User: The target is the FMN-binding protein MioC from Vibrionaceae.

Target sequence: MKELTLITGSTLGGAEYVGDHLAELLEQEGYNVNVINEGELGDVTNATHLLLVTSTHGAGDYPDNLAPMMAALKASKPDLTSLKYAIIAIGDSSYDTFCGAGKAASVLFKSLGARESAPMLEIDILDQPLPEEPAEVWLSQHKLAICE

Starting nanobody: QVQLQESGGGLVQPGGSLRLSCAASGFTLSSAFMYWVRQAPEKGLEWVSTIIARNGKTYYKDSVKGRFTVSRDNAKNTLYLQMNSLKPEDAAQYYCAKADHFIFSIPLLPSLFEYRGQGTQVTVSS

Modelled complex:
């Protein structure tokens, strides 16, 4: 069975909206997608295929609904060598730390042994105000690598 | 001219309910990114909910999920926030706000919103 864990990190609904959109497309193609907006350590450690869709808080911090999971990963340092992951980072280039949360998450996942299944997508909301559009294109290019 | 007028605030006991209204003029609600935000004394703006212009999907701050529901009445050009199971931490000045695009930035700065109303006060007595 083709399963994907999709975790979103946003407090304004934007990353959750993008995640929901992609999940709907994948489900139409027969994938089982578990969309989680308030992720926990177990959602990562029990996953085999992860898509993280996250925005960045001001100083490069994780969004509030993602931060506890990331802190738990950093503290417990689980073995993620069986995990494949990809990241969609959404940001606003007028801020100094554009897409910092996504970049920090990738560094942490790799340090715990996870493998990046596709190049990170960086979406600048100033250039692409409808973020689901570039996310769809990226997903179509990398779907097999991310989900299978 | 874009105008937003919030109403429906008041004093309520913990566990109670209120329904806020946001009457909009000068633009069509279904064509805009609309937000409910709130501000407690001596605190910054806090996001509460978003309703997506085109498809009407709604998103909520985790602490209000299951308790708050945003909706809109396109015929009346009015946005609503139904607030149930109110808690002392929900007490704040509530604003509806219009933006040109999705807002992904924290902390919320007033300049991120194209327009917002004067707000309506929600007080939760303990």
């Amino acid at each position: 069975m083709k399963e994907l864990t999709l975790i979103t990190g946003s407090t304004l609904g934007g990353a959750e909206y993008v995640g929901d959109h992609l999940a709907e497309l994948l489900e139409q193609e027969g994938y089982n997608v578990n969309v989680i907006n308030e992720g926990e350590l177990g959602d990562v450690t029990n996953a085999t295929h992860l898509l993280l869709v996250t925005s960045t808080h001001g100083a490069g911090d994780y969004p509030d609904n993602l931060a506890p999971m990331m802190a738990a990963l950093k503290a417990s340092k689980p073995d993620l060598t069986s995990l494949k992951y990809a990241i969609i980072a959404i940001g606003d280039s007028s801020y100094d730390t554009f897409c910092g949360a996504g970049k920090a998450a990738s560094v942490l996942f790799k340090s715990l042994g996870a493998r990046e299944s596709a190049p990170m997508l960086e979406i600048d909301i100033l250039d692409q105000p409808l973020p689901e559009e570039p996310a769809e294109v990226w997903l179509s290019q990398h779907k097999l690598a991310i989900c299978e | 001219q874009v105008q937003l007028q919030e109403s429906g605030g008041g004093l309520v006991q913990p566990g109670g309910s209120l329904r806020l209204s946001c009457a909009a003029s000068g633009f069509t609600l279904s064509s805009a990114f609309m937000y409910w935000v709130r501000q407690a004394p001596e605190k910054g703006l806090e996001w509460v909910s978003t309703i997506i212009a085109r498809n009407g999907k709604t998103y909520y701050k985790d602490s209000v999920k299951g308790r708050f529901t945003v909706s809109r009445d396109n015929a009346k050009n009015t946005l609503y926030l139904q607030m149930n199971s109110l808690k002392p931490e929900d007490a704040a000045q509530y604003y509806c706000a219009k933006a040109d695009h999705f807002i992904f930035s924290i902390p919320l700065l007033p300049s991120l919103f194209e327009y917002r109303g004067q707000g309506t006060q929600v007080t939760v007595s303990s």

Reply: Every structure and effect on binding described here is computed, not measured.

User: Numbering each chain sequentially, the binder's Y59 in CDR2 rests against target helix residues E16 and Y17 and hydrogen-bonds to D20. What does Y59E do to affinity?

Reply: It sharply reduces predicted affinity, so the starting design remains the template for further edits. No reliable pose emerges. Glutamate removes the ring and puts a negative charge near the target's E16 and D20, which probably repel it.

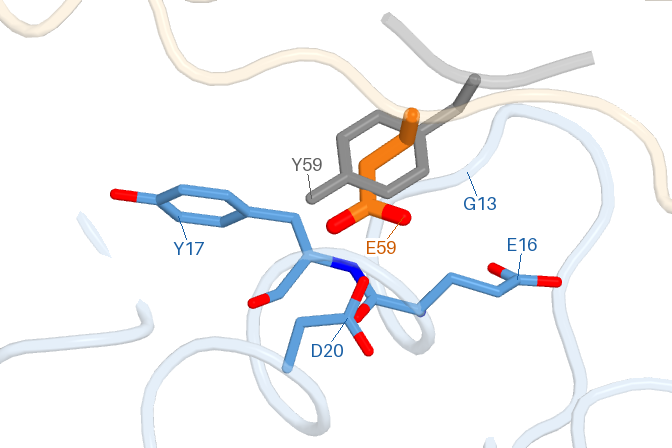
Y59E beside target E16, Y17 and D20, with the old side chain gray, the new one orange and target residues blue. Here and below, any dashes link polar atoms that lie close in one sampled model; the text goes by what most predictions agree on, which may be fewer bonds.

User: The binder's L29 in CDR1 has no steady target contact, and S105 in CDR3 grazes target L12. How would L29I/S105H change the interaction?

Reply: It is predicted to strengthen it, and this variant becomes the template. I29 also lacks steady contact, while H105 hydrogen-bonds to target D92 and lies against D92, Y95 and I125. The binder's F104 gains contact with target Y17. This step alone cannot separate the two edits.

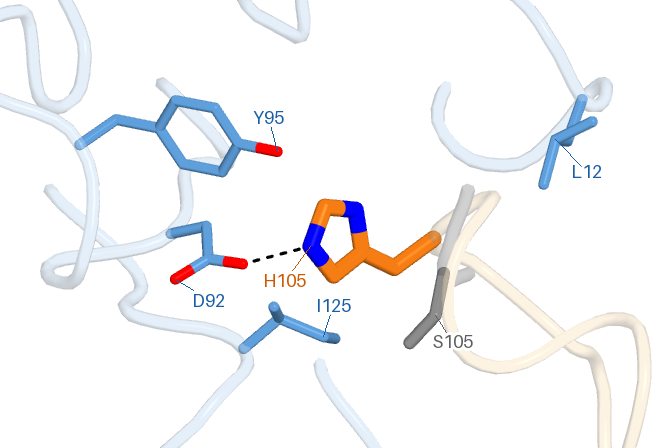
S105H near target D92, Y95 and I125, with the old binder laid onto the new pose.

User: F104 in CDR3 nestles among target G14, Y17, V18, I125 and P131. Is the F104G variant a stronger binder?

Reply: No, it is predicted to be far weaker, and the template stays. The binder has no dependable placement. Glycine has no side chain, so it likely leaves this largely nonpolar pocket empty and loosens the loop.

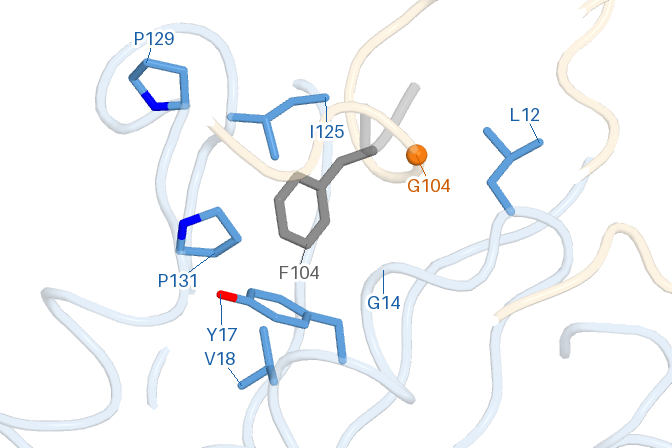
F104G among target G14, Y17, V18, I125 and P131.

User: N55 in CDR2 brushes target E24, and F102 in CDR3 covers target G13, G14 and Y17. Would N55G/F102H be preferred over the template?

Reply: No, the template is expected to bind much better, and the variant's pose is uncertain. Glycines leave backbone exposed for a flat ring to cover, and the smaller, more polar histidine may do that poorly. N55G could also contribute.

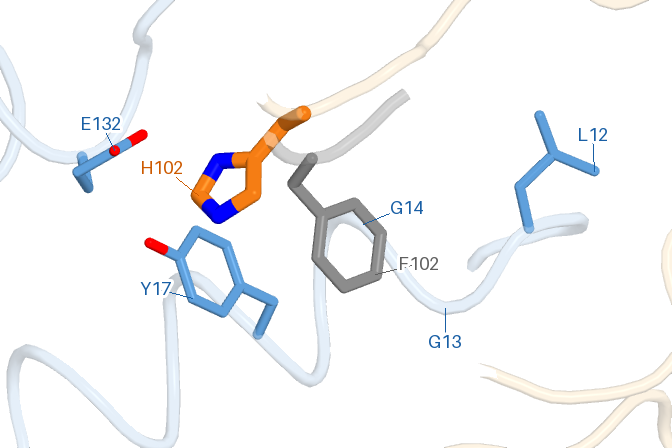
F102H near target G13, G14 and Y17, with the variant laid onto the template's pose.

User: The binder's Y59 meets target E16, Y17 and D20, and its H105 meets target D92, Y95 and I125. Does Y59N/H105V weaken binding?

Reply: Yes, severely in the prediction, so neither edit is kept. There is no trustworthy pose to inspect. Each edit removes a ring and a hydrogen bond to a target aspartate, and either loss might matter.

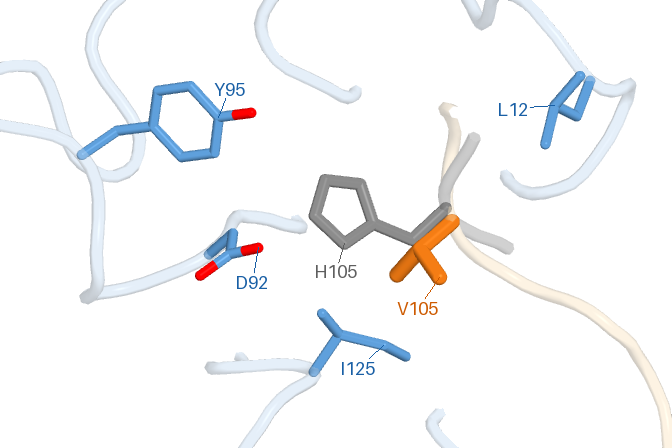
H105V near target D92, Y95 and I125, with the variant laid onto the template's pose.

User: Y59I replaces only the tyrosine lying on target E16, Y17 and D20. Does this variant bind more tightly than the template?

Reply: No, it is modelled as binding far less tightly and is set aside. With no convincing pose, the reason is an inference: isoleucine is hydrophobic, but lacks tyrosine's flat face and the hydroxyl that reaches target D20.

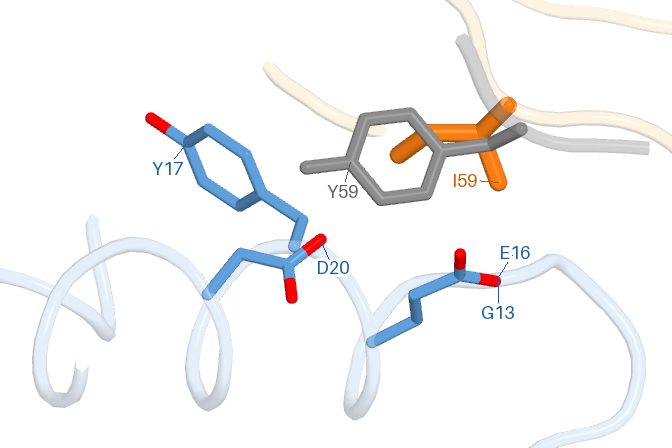
Y59I beside target E16, Y17 and D20.

User: Y59F/F104W alters that same tyrosine and the CDR3 ring enclosed by target G14, Y17, V18, I125 and P131. What does it do to affinity?

Reply: It greatly reduces computed affinity, and the template stands. Both positions stay aromatic, yet no clear binding arrangement results. F59 cannot hydrogen-bond to target D20 through its side chain, and W104 may be too bulky for the pocket. Either could be responsible.

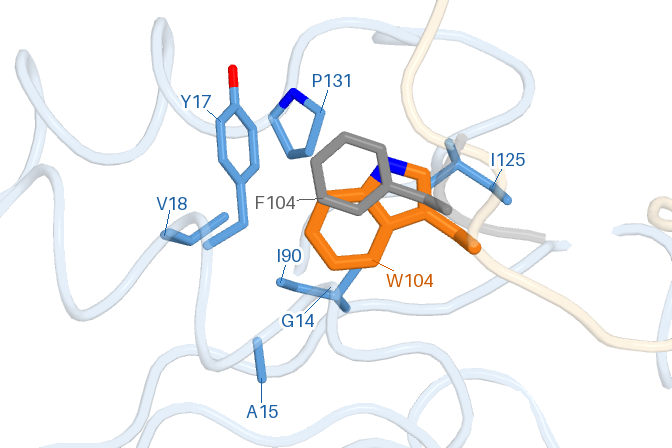
F104W among target G14, Y17, V18, I90, I125 and P131.

User: The binder's H105 hydrogen-bonds to target D92 and touches Y95 and I125. How would H105S, restoring serine, change the interaction?

Reply: It is predicted to strengthen it, giving a new template. S105 only skims target L12 and I125, so the contacts do not explain the gain. This template differs from the start only by L29I, which suggests that edit accounts for the earlier improvement.

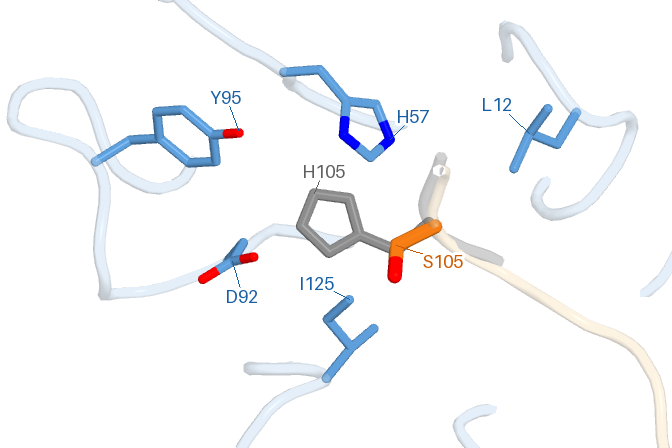
H105S near target L12, D92, Y95 and I125.

User: The binder's Y59 still contacts target E16, Y17 and D20, and its F102 covers target G13, G14 and Y17. Is Y59F/F102D a stronger binder?

Reply: No, it is expected to be much weaker and is dropped. F59 lies on target G13, E16 and Y17 without the D20 bond, while D102 only grazes target I125 and P131. The binder shifts, losing the contacts of its F33, N55 and H101 with target Y17, E24 and L130, respectively. Aspartate probably suits the glycine patch poorly, though the effects of the two edits are entangled.

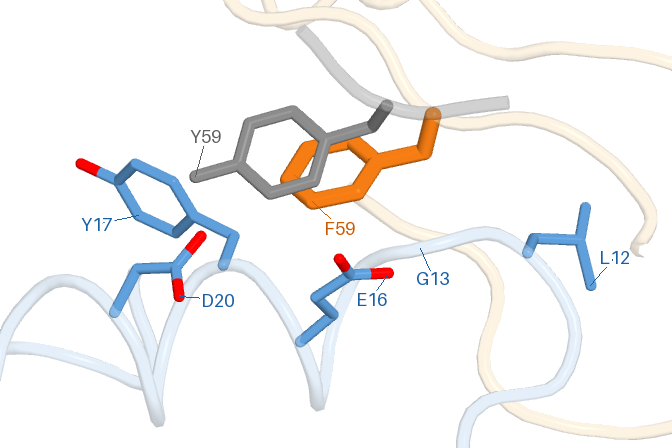
Y59F beside target G13, E16, Y17 and D20.

User: Would Y59L, replacing the tyrosine against target E16, Y17 and D20, be preferred over the template?

Reply: No, the template binds far better in the prediction. L59 keeps contact with target Y17 but loses E16 and D20. The binder's K65 gains a salt bridge to target E16, and its F104 trades target Y17 and V18 for S55 and I90. Leucine apparently supplies only part of what tyrosine offers.

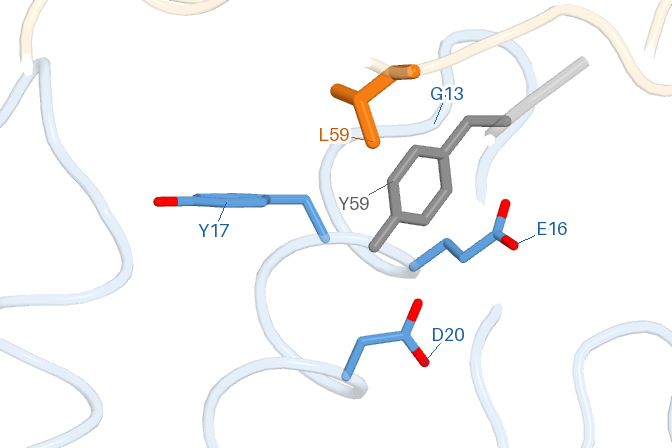
Y59L beside target E16, Y17 and D20.

User: Y59G/F104N changes both the tyrosine bonded to target D20 and the ring between target V18, I125 and P131. Does it weaken binding?

Reply: Yes, predicted binding falls steeply, and the template is retained. No pose is credible. Losing either ring plausibly costs packing, and polar asparagine seems a poor match for a nonpolar pocket.

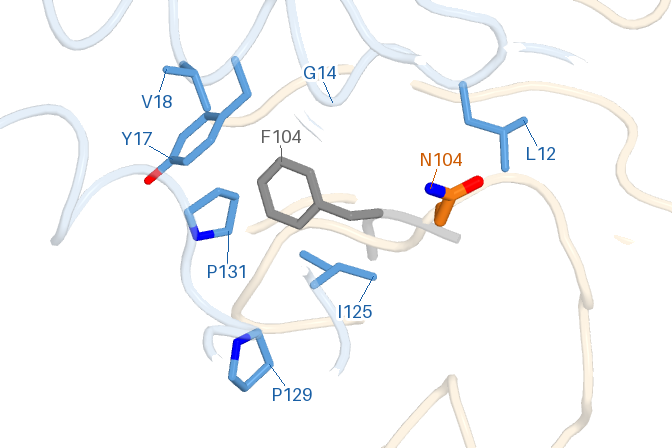
F104N among target G14, Y17, V18, I125 and P131.

User: F102Q changes just the CDR3 ring over target G13, G14 and Y17. Does this variant bind more tightly than the template?

Reply: No, far less tightly by prediction, so it is not kept. Q102 makes only glancing contact with target G14, Y17, I125 and P131. The binder shifts, its R54 pairing with target E132 while its F33, N55 and H101 again lose their contacts. The ring likely helps set the binder's orientation.

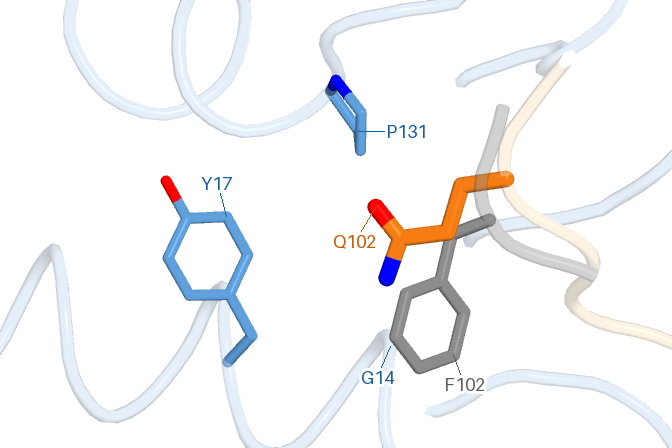
F102Q near target G14, Y17 and P131, with the old binder laid onto the new pose.

User: H101 in CDR3 leans on target loop residue L130. What does H101D do to affinity?

Reply: It lowers predicted affinity substantially, and the template stays. D101 has no steady target contact, and in the shifted pose the binder's F33, N55 and F102 lose target Y17, E24 and G13, respectively. A short, charged side chain probably cannot replace histidine's ring against leucine.

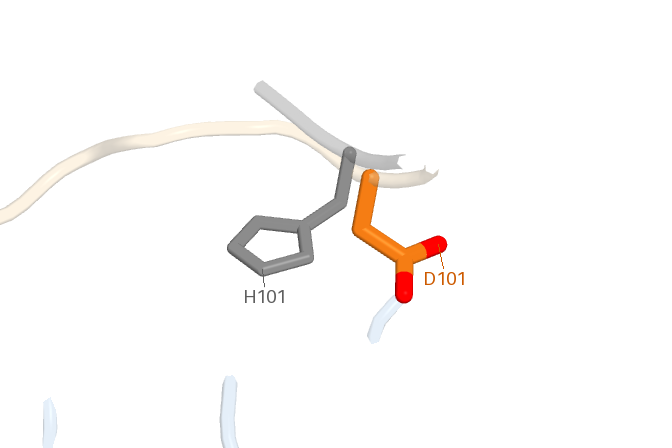
H101D, with the old binder laid onto the new pose.

User: Neither A53 in CDR2 nor L108 in CDR3 consistently touches the target. How would A53P/L108S change the interaction?

Reply: It is expected to strengthen it, and both edits enter the template. Neither new residue makes steady contact, although framework K65 gains a salt bridge to target E16. Proline might stiffen CDR2, or serine might let CDR3 settle differently, but the contacts do not establish a cause.

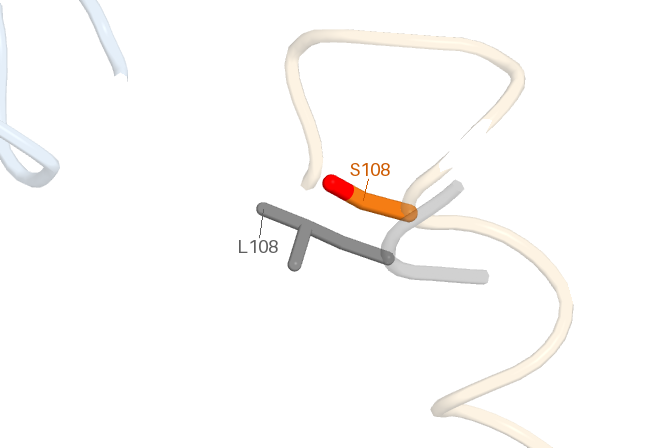
L108S, with no target residue close enough to be drawn.

User: R54 in CDR2 forms a salt bridge with target E24, and the binder's F102 covers target G13, G14 and Y17. Is R54H/F102Y a stronger binder?

Reply: No, it is predicted to bind about as well, so the template is unchanged. H54 hydrogen-bonds to target E24. Y102 preserves the ring's packing and adds hydrogen bonds to the backbone of target L12 and G13. This fits a preference for a six-membered aromatic ring, though the edits could offset each other.

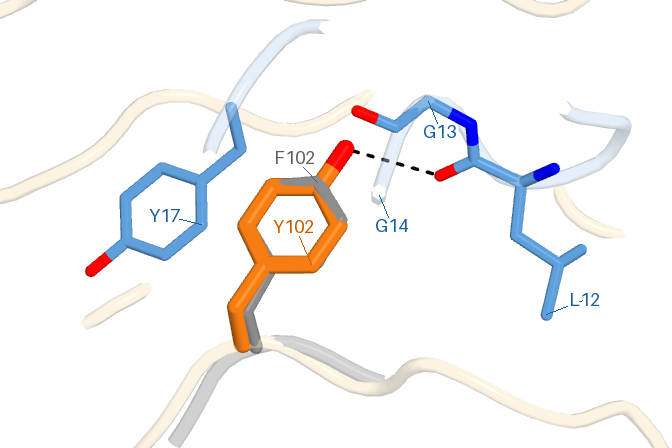
F102Y beside target L12, G13, G14 and Y17.

User: N55 in CDR2 hydrogen-bonds to target E24, and I106 in CDR3 rests on target L12. Would N55S/I106P be preferred over the template?

Reply: No, neither is predicted to bind better, and the template stays. S55 has no steady contact, and the binder's R54 loses its salt bridge to target E24. P106 touches target L12 and Y95. The E24 contacts may be dispensable, or the added packing may compensate.

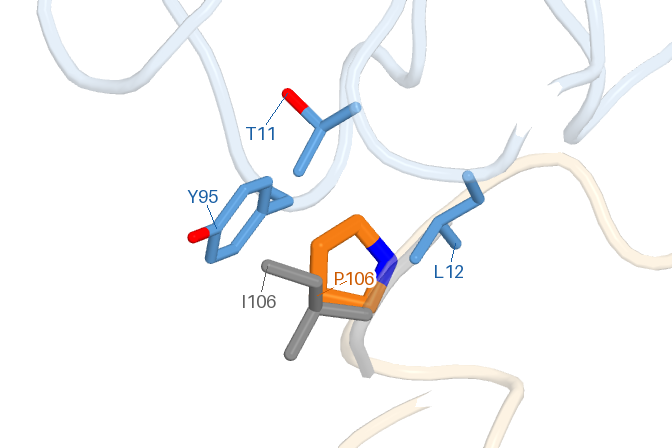
I106P beside target T11, L12 and Y95.

User: Which design ranks highest overall?

Reply: The L29I/A53P/L108S variant, which has a confidently modelled interface and is predicted to bind far better than the start.

Its sequence: QVQLQESGGGLVQPGGSLRLSCAASGFTISSAFMYWVRQAPEKGLEWVSTIIPRNGKTYYKDSVKGRFTVSRDNAKNTLYLQMNSLKPEDAAQYYCAKADHFIFSIPSLPSLFEYRGQGTQVTVSS

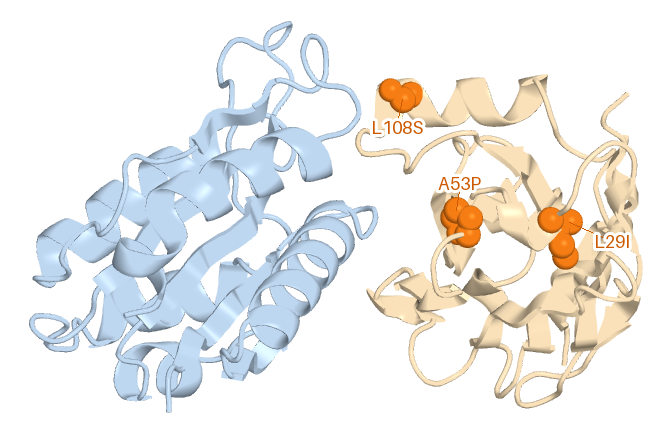
The whole final complex, target pale blue and binder pale orange, with side chains that differ from the start as orange spheres.

User: What does this target want from a binder?

Reply: The predictions favor aromatic side chains around the target helix bearing G14 and Y17. At binder position 59 they favor tyrosine, which lies on target E16 and Y17 and bonds to D20. At 102 they favor phenylalanine over the target's glycines, with tyrosine tolerated alongside R54H. At 104 they favor phenylalanine among target V18, I125 and P131, and at 101 histidine against target L130.

Around that core, they favor serine over histidine at binder position 105, despite its sparser contacts, along with I29 and the P53/S108 pair, which appear to act indirectly. Binder positions 54, 55 and 106 tolerate some paired edits.

They argue against small, aliphatic or acidic replacements for the binder's Y59, glutamine at 102, an emptied pocket at 104 and aspartate at 101. Even the conservative Y59F/F104W fares badly, so ring size and hydrogen bonding may matter as well as aromatic character.